Shaping a nanobody for RecN

A glutamate juts from a beta strand of RecN, a DNA repair protein from Bacillota, offering both a negative charge and partners for hydrogen bonds. More glutamates lie nearby, and beside them run helices with a mix of polar and oily side chains. This is the surface our nanobody faces.

The target sequence, which may be one domain of the protein: MIHDYEELEKHISKVSHFISKEQGKREKILEQIGEIEKSIIDIQNKIDLLEKVSILLQKTSEYARNQAKVQIESLVTNCLQYIFENNIEFEIEIEELYGKPNAEFYVTTKVDDTIIKTKPEQSRGGGVVDIISLALRIAFLQVHKPKIEGPLILDEPAKHVSEDYIFNVADFLKRTSEMFERQIIMVTHNNHLASIGTNAYRVTMKGTESHVEKITPD

The starting nanobody: QVQLQESGGGLEQPGGSLRLSCATSGVTGTITRMGWYRQAPGKQRELVATFGSLGYPKYADFVEGRFTISRDNAKNTVYLQMNGLRPEDTAVYYCHAQVRPPGSFFSDLYWGQGTQVTVSS

Here is the predicted structure of the unmutated complex.
């Protein structure tokens, strides 16, 4: 009787430990799924921007479409080459799909005398997609007629760009704001990007309320 | 000031050949793309051939392997070797360049005055 009870308690404890361990594994997997879902949303937003540019090109006249294509390709390519210090080219190919013009987007690089052509969403570095998205917004604002007024608003620009290139991004943003006389407002977790702002604010949560503190640059 | 000067156009018979050249002068910066466009009477200007900073040439589909673009970097000159000419190749051929000024993130676009190519029917 007592031995049966003690063996039953030992078995229950072993099962309880196993269940708790499996629950911990489940919680980690759910966390990873959530992180992947956030990444999918970010990538989808960048794809949506590319689709908006494609729609713009489809609706314009053939002459204006070709001029916009050249300007967008030039601006994005120059941005990529400036930031990554590499011979990267952004290309727009206009094809007929289902009886109407369709624009496809490609990134071309040279690796050991080999030309590699990929879709932006399929490039190995998420940083390339980030810079394409940034450059497309700038290109759209500069090419669009009539001129679009207002600040350039950026949500986590260059989030996936490596530390090796983030200073080039910061310099690019500052020079872009100056060159086009356009205010840039950005939200970022990157301290290097935050440090280039004329004015910087830290937003923190205390309970359910947001608190804003102005940060004085050194 | 950037200037593009085309030469080498003229009259040719079907199946004949022409070699166009485009000399670039006044460049203060980096030539990021060069190439050729053409415009037939009453038609839109269309790409013929280009290459960019990667040195990889791109051709329009209608070229069908008949034309070859090449570059002499020492002279900043681009060539278009046109073989197997057809009457539909009759057009004004324009040299095109994209130049990034020093310290700029953006290229400026330049066009030559054009050179006439005529292929008799």
């Amino acid at each position: 009787m007592i031995h049966d009870y003690e063996e039953l308690e030992k078995h229950i404890s072993k099962v309880s430990h196993f269940i708790s361990k499996e629950q911990g594994k489940r919680e980690k997997i759910l966390e990873q799924i959530g992180e992947i879902e956030k990444s999918i949303i970010d990538i989808q937003n960048k794809i949506d921007l590319l689709e908006k540019v494609s729609i713009l090109l489809q609706k314009t006249s053939e002459y204006a479409r070709n001029q916009a294509k050249v300007q967008i390709e030039s601006l994005v390519t120059n941005c990529l080459q400036y930031i990554f210090e590499n011979n990267i080219e952004f290309e727009i190919e206009i094809e007929e799909l289902y009886g109407k013009p369709n624009a496809e987007f490609y990134v071309t690089t040279k690796v050991d005398d080999t030309i590699i052509k990929t879709k932006p969403e399929q490039s190995r570095g998420g940083g390339v997609v980030d810079i394409i998205s940034l450059a497309l917004r700038i290109a759209f604002l500069q090419v669009h007629k009539p001129k679009i007024e207002g600040p350039l608003i950026l949500d986590e620009p260059a989030k996936h760009v490596s530390e090796d290139y983030i200073f080039n991004v910061a310099d690019f943003l500052k020079r872009t704001s100056e060159m086009f006389e356009r205010q840039i407002i950005m939200v970022t977790h990157n301290n290097h990007l935050a440090s280039i702002g004329t004015n910087a604010y830290r937003v923190t949560m205390k309970g359910t309320e947001s608190h804003v503190e102005k940060i004085t640059p050194d | 000031q950037v200037q593009l000067q085309e030469s080498g156009g003229g009259l040719e018979q079907p199946g004949g050949s022409l070699r166009l050249s485009c000399a670039t002068s006044g460049v203060t910066g980096t030539i990021t793309r060069m190439g050729w466009y053409r415009q037939a009477p009453g038609k839109q200007r269309e790409l013929v051939a280009t290459f960019g900073s990667l040195g990889y040439p791109k051709y329009a589909d209608f070229v069908e392997g008949r034309f070859t673009i090449s570059r002499d970097n020492a002279k900043n000159t681009v060539y278009l070797q046109m073989n197997g000419l057809r009457p539909e190749d009759t057009a004004v051929y324009y040299c095109h360049a994209q130049v990034r000024p020093p310290g700029s993130f953006f290229s400026d676009l330049y066009w030559g005055q054009g050179t006439q190519v005529t292929v008799s029917s």

Every structure and binding effect here is inferred by computation, not observed in an experiment. Residues are numbered sequentially along each chain, not by an antibody scheme.

That glutamate is the target's E89, and at the start it meets the binder's R33 in CDR1 and S53 and L54 in CDR2. CDR3 lies along the helices.

The first design pairs Q98E with F106L, both in CDR3, and comes out ahead in the prediction. Q98 only grazes the target's V70 and S74, whereas glutamate, a good hydrogen bond acceptor, bonds to S74. The smaller leucine at 106 gives up the target's L75 but stays against M179 and F180. Elsewhere, the binder's R33 gains a salt bridge to the target's E73. Either mutation could be responsible, and both carry forward.

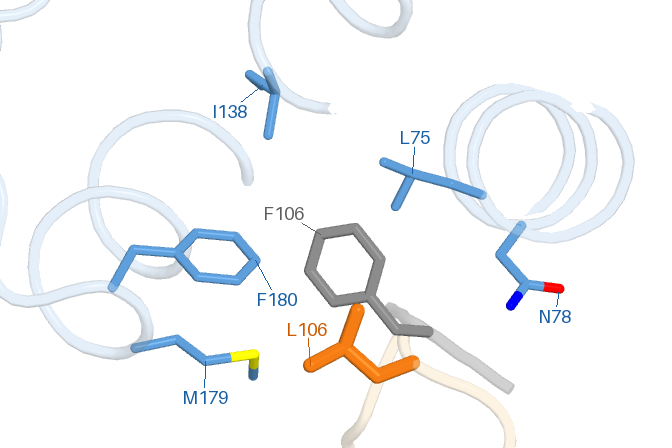
F106L with the old side chain in gray, the new one in orange, and target residues including L75, M179 and F180 in blue. Each close-up shows one of several predicted models, with close polar atoms joined by dashes; the text goes by what most predictions agree on, which may be fewer bonds.

G103R, in CDR3, is expected to help. Glycine and arginine make the same backbone hydrogen bond to the target's R175, and the binder's F105 loses touch with the target's L75, so the contacts don't explain the gain. The arginine is kept.

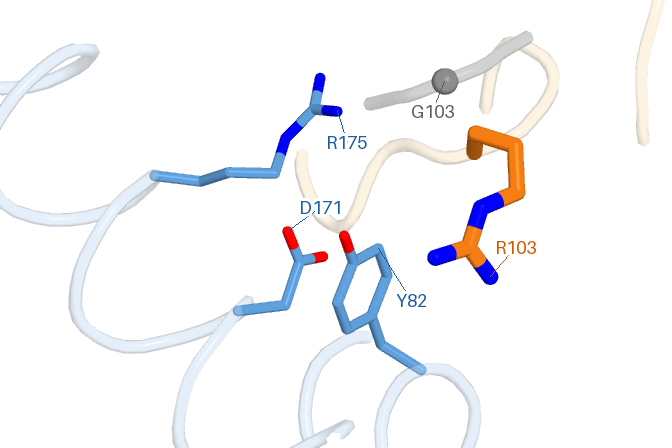
G103R beside the target's Y82, D171 and R175.

Combining R33H in CDR1 with K58E in CDR2 puts the design behind in the prediction. Histidine loses the arginine's salt bridge to the target's E73 and merely brushes E89. At 58, a lysine paired with the target's E91 becomes a negative charge close to E89 and E91. Both mutations plausibly suit this acidic patch poorly, and neither is kept.

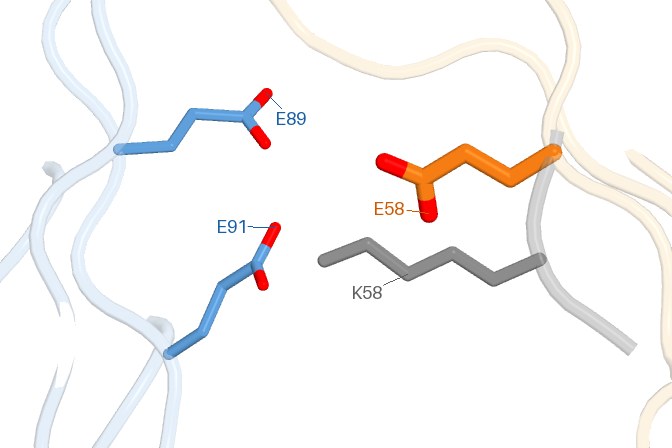
K58E with the target's E89 and E91.

G52K in CDR2 and L109F in CDR3 together come out ahead in the prediction. Where glycine hardly reaches the target, lysine forms a salt bridge with its E73 and a hydrogen bond to the backbone of its F90. L109 has no stable contact by this stage, while the broader phenylalanine rests on the target's V70 and Q71. The binder's framework residue Y37 also gains a hydrogen bond to the target's N66. Charge pairing and packing may both contribute, and this becomes the best design so far.

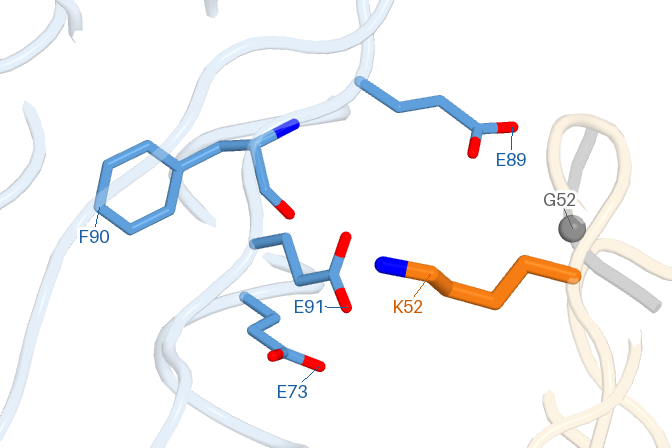
G52K among the target's E73, E89, F90 and E91.

G55S in CDR2, made with F109K, is expected to hurt badly. Position 55 only skims the target before and after. Lysine at 109 gives up the ring's packing on the target's V70 and Q71, and the binder's Y37 loses its hold on the target's N66 and Q67. A flexible, charged chain is probably a poor cover for a valine. Both mutations are dropped.

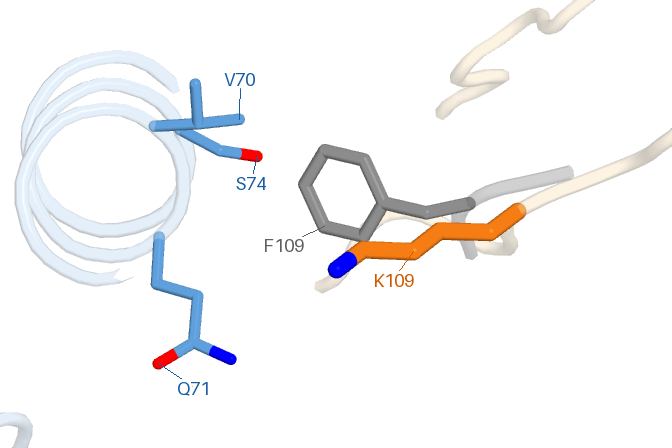
F109K next to the target's V70, Q71 and S74.

With R33K and L54P, the design falls far behind in the prediction. Lysine keeps the charge at 33, but not the salt bridge to the target's E73 or the contact with V70. L54 nestles among the target's N87, E89, T108, T109 and K110, with a backbone hydrogen bond to E89. Proline, which has no backbone NH to donate, retains only K110. Either loss could be costly, and the pair is discarded.

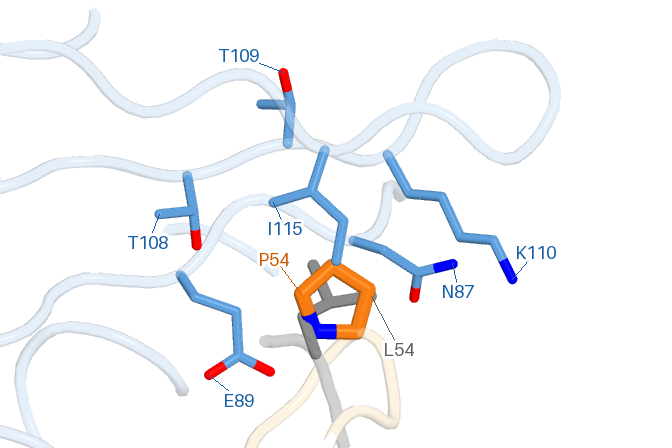
L54P with the target's N87, E89, T108, T109, K110 and I115.

The CDR3 pair E98D and F105L also lands far behind in the prediction. Aspartate is a carbon shorter than glutamate and loses the hydrogen bond to the target's S74. Leucine at 105 stops packing on the target's N78 but keeps the backbone bond to it, and still lies against Y82, F172, R175, T176 and M179. The binder's Y37 again lets go of the target's N66 and Q67. Lost reach at 98 is a plausible cause, though not an isolated one, and neither mutation stays.

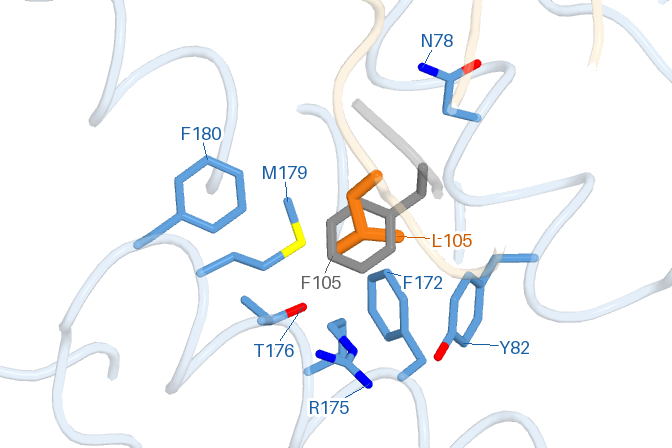
F105L amid target residues including N78, Y82, F172 and M179.

L54W with F109Q is expected to hurt a great deal. Tryptophan touches everything leucine does and adds the target's I115, yet the backbone hydrogen bond to E89 disappears. Glutamine at 109 finds no lasting contact in place of the ring's packing on the target's V70 and Q71. Extra bulk at 54 apparently cannot make up for these losses, so the best design so far stands.

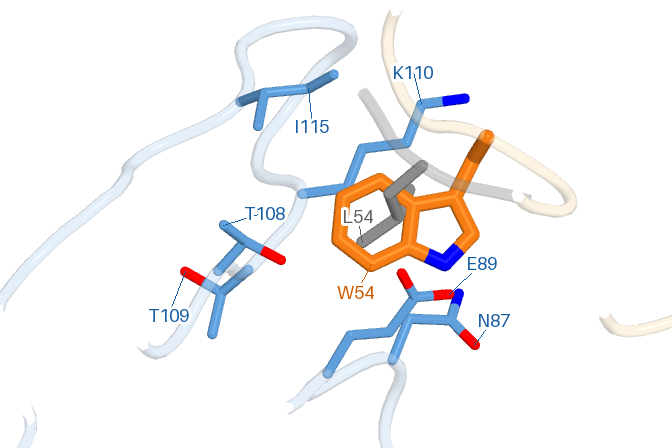
L54W against the target's N87, E89, T108, T109, K110 and I115.

S107N, alone in CDR3, comes out far behind in the prediction. Like serine, asparagine hydrogen bonds to the target's S74 and N78, and it even adds packing on S74, so the local contacts don't explain the drop. Farther off, some polar contacts form, while the binder's Y37 loses contacts with the target's N66 and Q67, and its L54 leaves the target's K110. The larger side chain may nudge the whole nanobody. Serine stays.

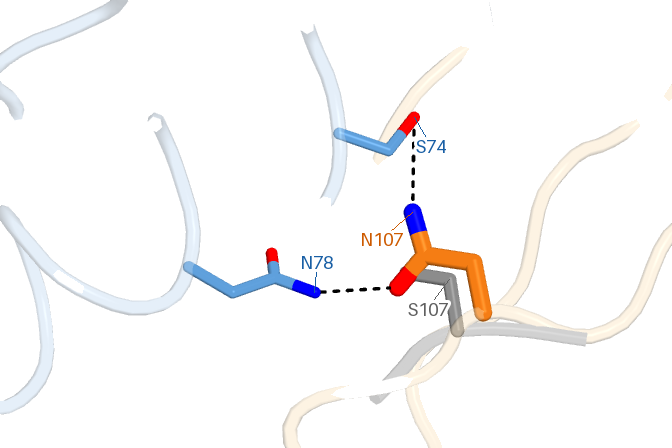
S107N with the target's S74 and N78.

Putting G55S and F105L together leaves the prediction about level. Serine this time hydrogen bonds to the target's E89, and leucine keeps most of the phenylalanine's contacts, apart from packing on the target's N78 and T176. Neither is adopted, but the result suggests that their earlier partners, F109K and E98D, account for most of those setbacks.

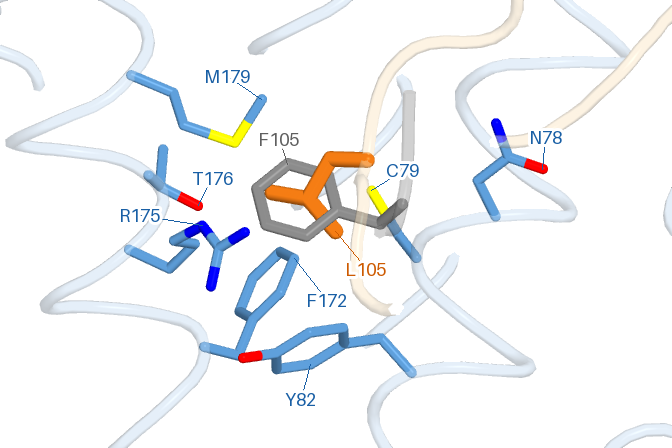
F105L with target residues including C79, Y82, F172, R175 and M179.

G55Y plus R100Y, the latter in CDR3, is expected to hurt severely. Beforehand, G55 just brushes the target's I115, and R100 hydrogen bonds to the target's N78 and Q81. The variant cannot be placed on the target with confidence, so its contacts are unknown. Lost hydrogen bonds or crowding by the rings might be to blame, and both tyrosines are set aside.

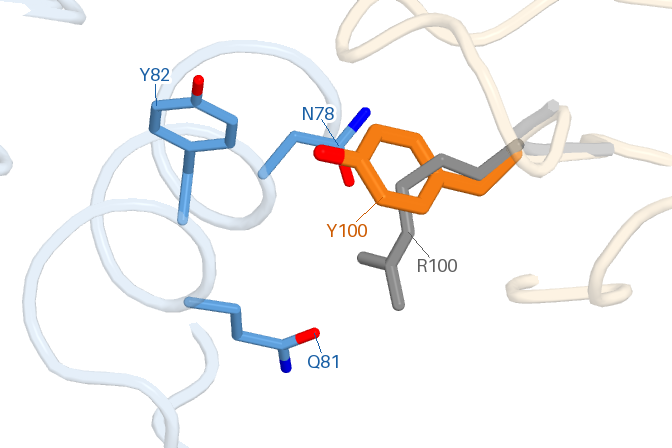
R100Y, laid onto the earlier design's pose, near the target's N78, Q81 and Y82.

A design with L106V and F109Y comes out behind in the prediction. Valine still meets the target's M179 and F180, and tyrosine holds on to its V70 and Q71 while adding a hydrogen bond to S74. Little looks amiss locally, but the binder's K52 loses its salt bridge to the target's E73, which may be the cost. Neither mutation carries forward.

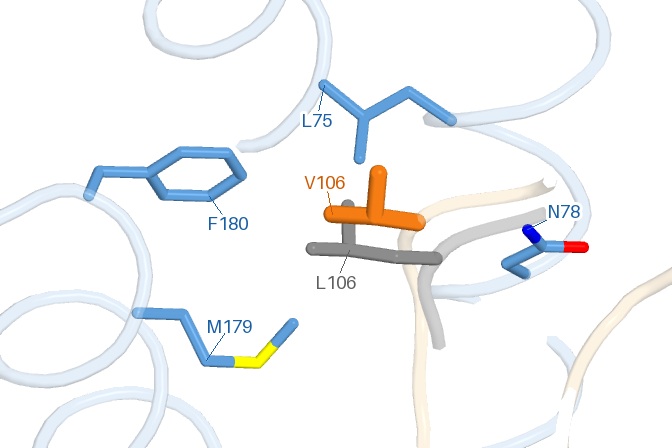
L106V beside the target's L75, N78, M179 and F180.

R33P with F109Y is likewise expected to hurt. Proline abandons the arginine's contacts with the target's E73 and V70. Tyrosine bonds to the target's S74, now without packing on V70 and Q71, and the binder's Y37 loses its hydrogen bonds. The hydroxyl may draw the ring out of place, though the missing salt bridge could matter as much. The pair is dropped.

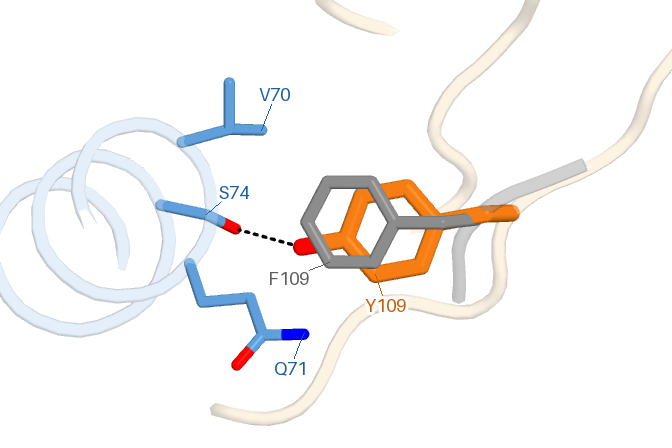
F109Y with the target's V70, Q71 and S74.

G55Q and R103H make little difference to the prediction. Glutamine adds a hydrogen bond to the target's E89 that glycine lacks. In the best design so far, R103 sits near the like charge of the target's R175, whereas histidine makes a backbone hydrogen bond to it. These seemingly favorable contacts bring no clear predicted gain, and neither mutation is taken up.

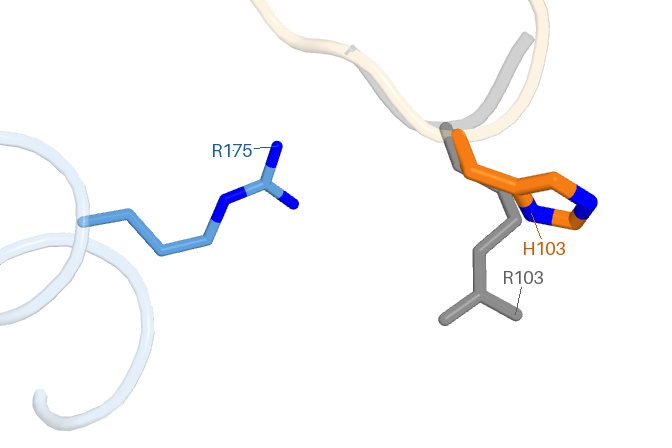
R103H alongside the target's R175.

G55V with R100S ends up behind in the prediction and is not kept. Valine makes no consistent contact, and the short serine scarcely reaches the target's N78, where arginine bonds to both N78 and Q81. The binder's L54 and E98 also lose some packing. Reach at 100 may matter, but the valine could share the blame.

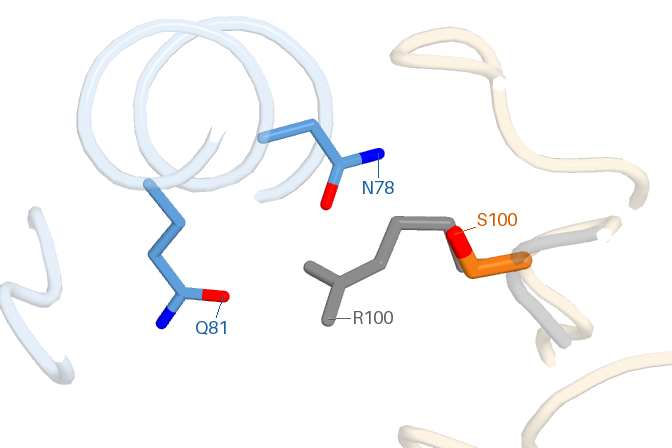
R100S near the target's N78 and Q81.

The overall best design carries G52K, Q98E, G103R, F106L and L109F. It comes out far ahead of the start in the prediction, with a confidently modelled interface.

Its sequence: QVQLQESGGGLEQPGGSLRLSCATSGVTGTITRMGWYRQAPGKQRELVATFKSLGYPKYADFVEGRFTISRDNAKNTVYLQMNGLRPEDTAVYYCHAEVRPPRSFLSDFYWGQGTQVTVSS

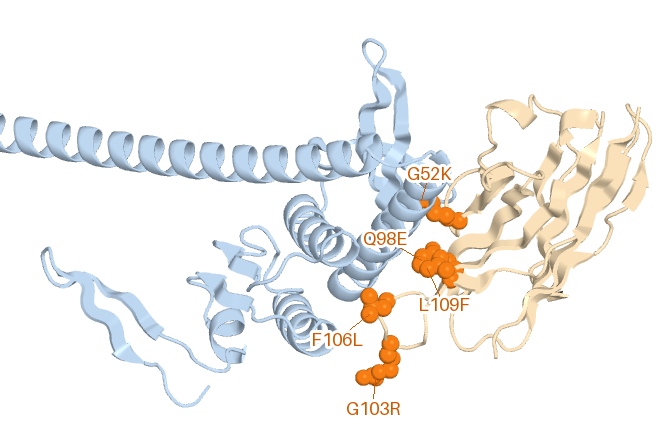
The whole final complex, with the target in pale blue, the binder in pale orange, and side chains that differ from the start as orange spheres.

The predictions favor a binder that meets RecN's acidic patch with long, positive side chains: R33 and K52 for the target's E73, and K58 for its E91 and E93. Beside them, leucine at 54 suits the strands, combining packing with a backbone bond to the target's E89. Along the polar helix face, they favor hydrogen bonding side chains of the proper length, with E98, R100 and a small S107 serving the target's S74, N78 and Q81. Hydrophobic residues cover the rest: F105 by the target's Y82 and F172, L106 on its M179 and F180, and F109 on its V70 and Q71. The framework's Y37 adds bonds to the target's N66 and Q67 that many of the poorer designs lose.

The binder appears to tolerate serine or glutamine at 55, histidine at 103 and leucine at 105. The clearest thing to avoid is asparagine at 107. On the less certain evidence of paired mutations, the predictions also disfavor replacing R33, L54 or R100, putting an acid at 58, shortening E98, and making position 109 more polar.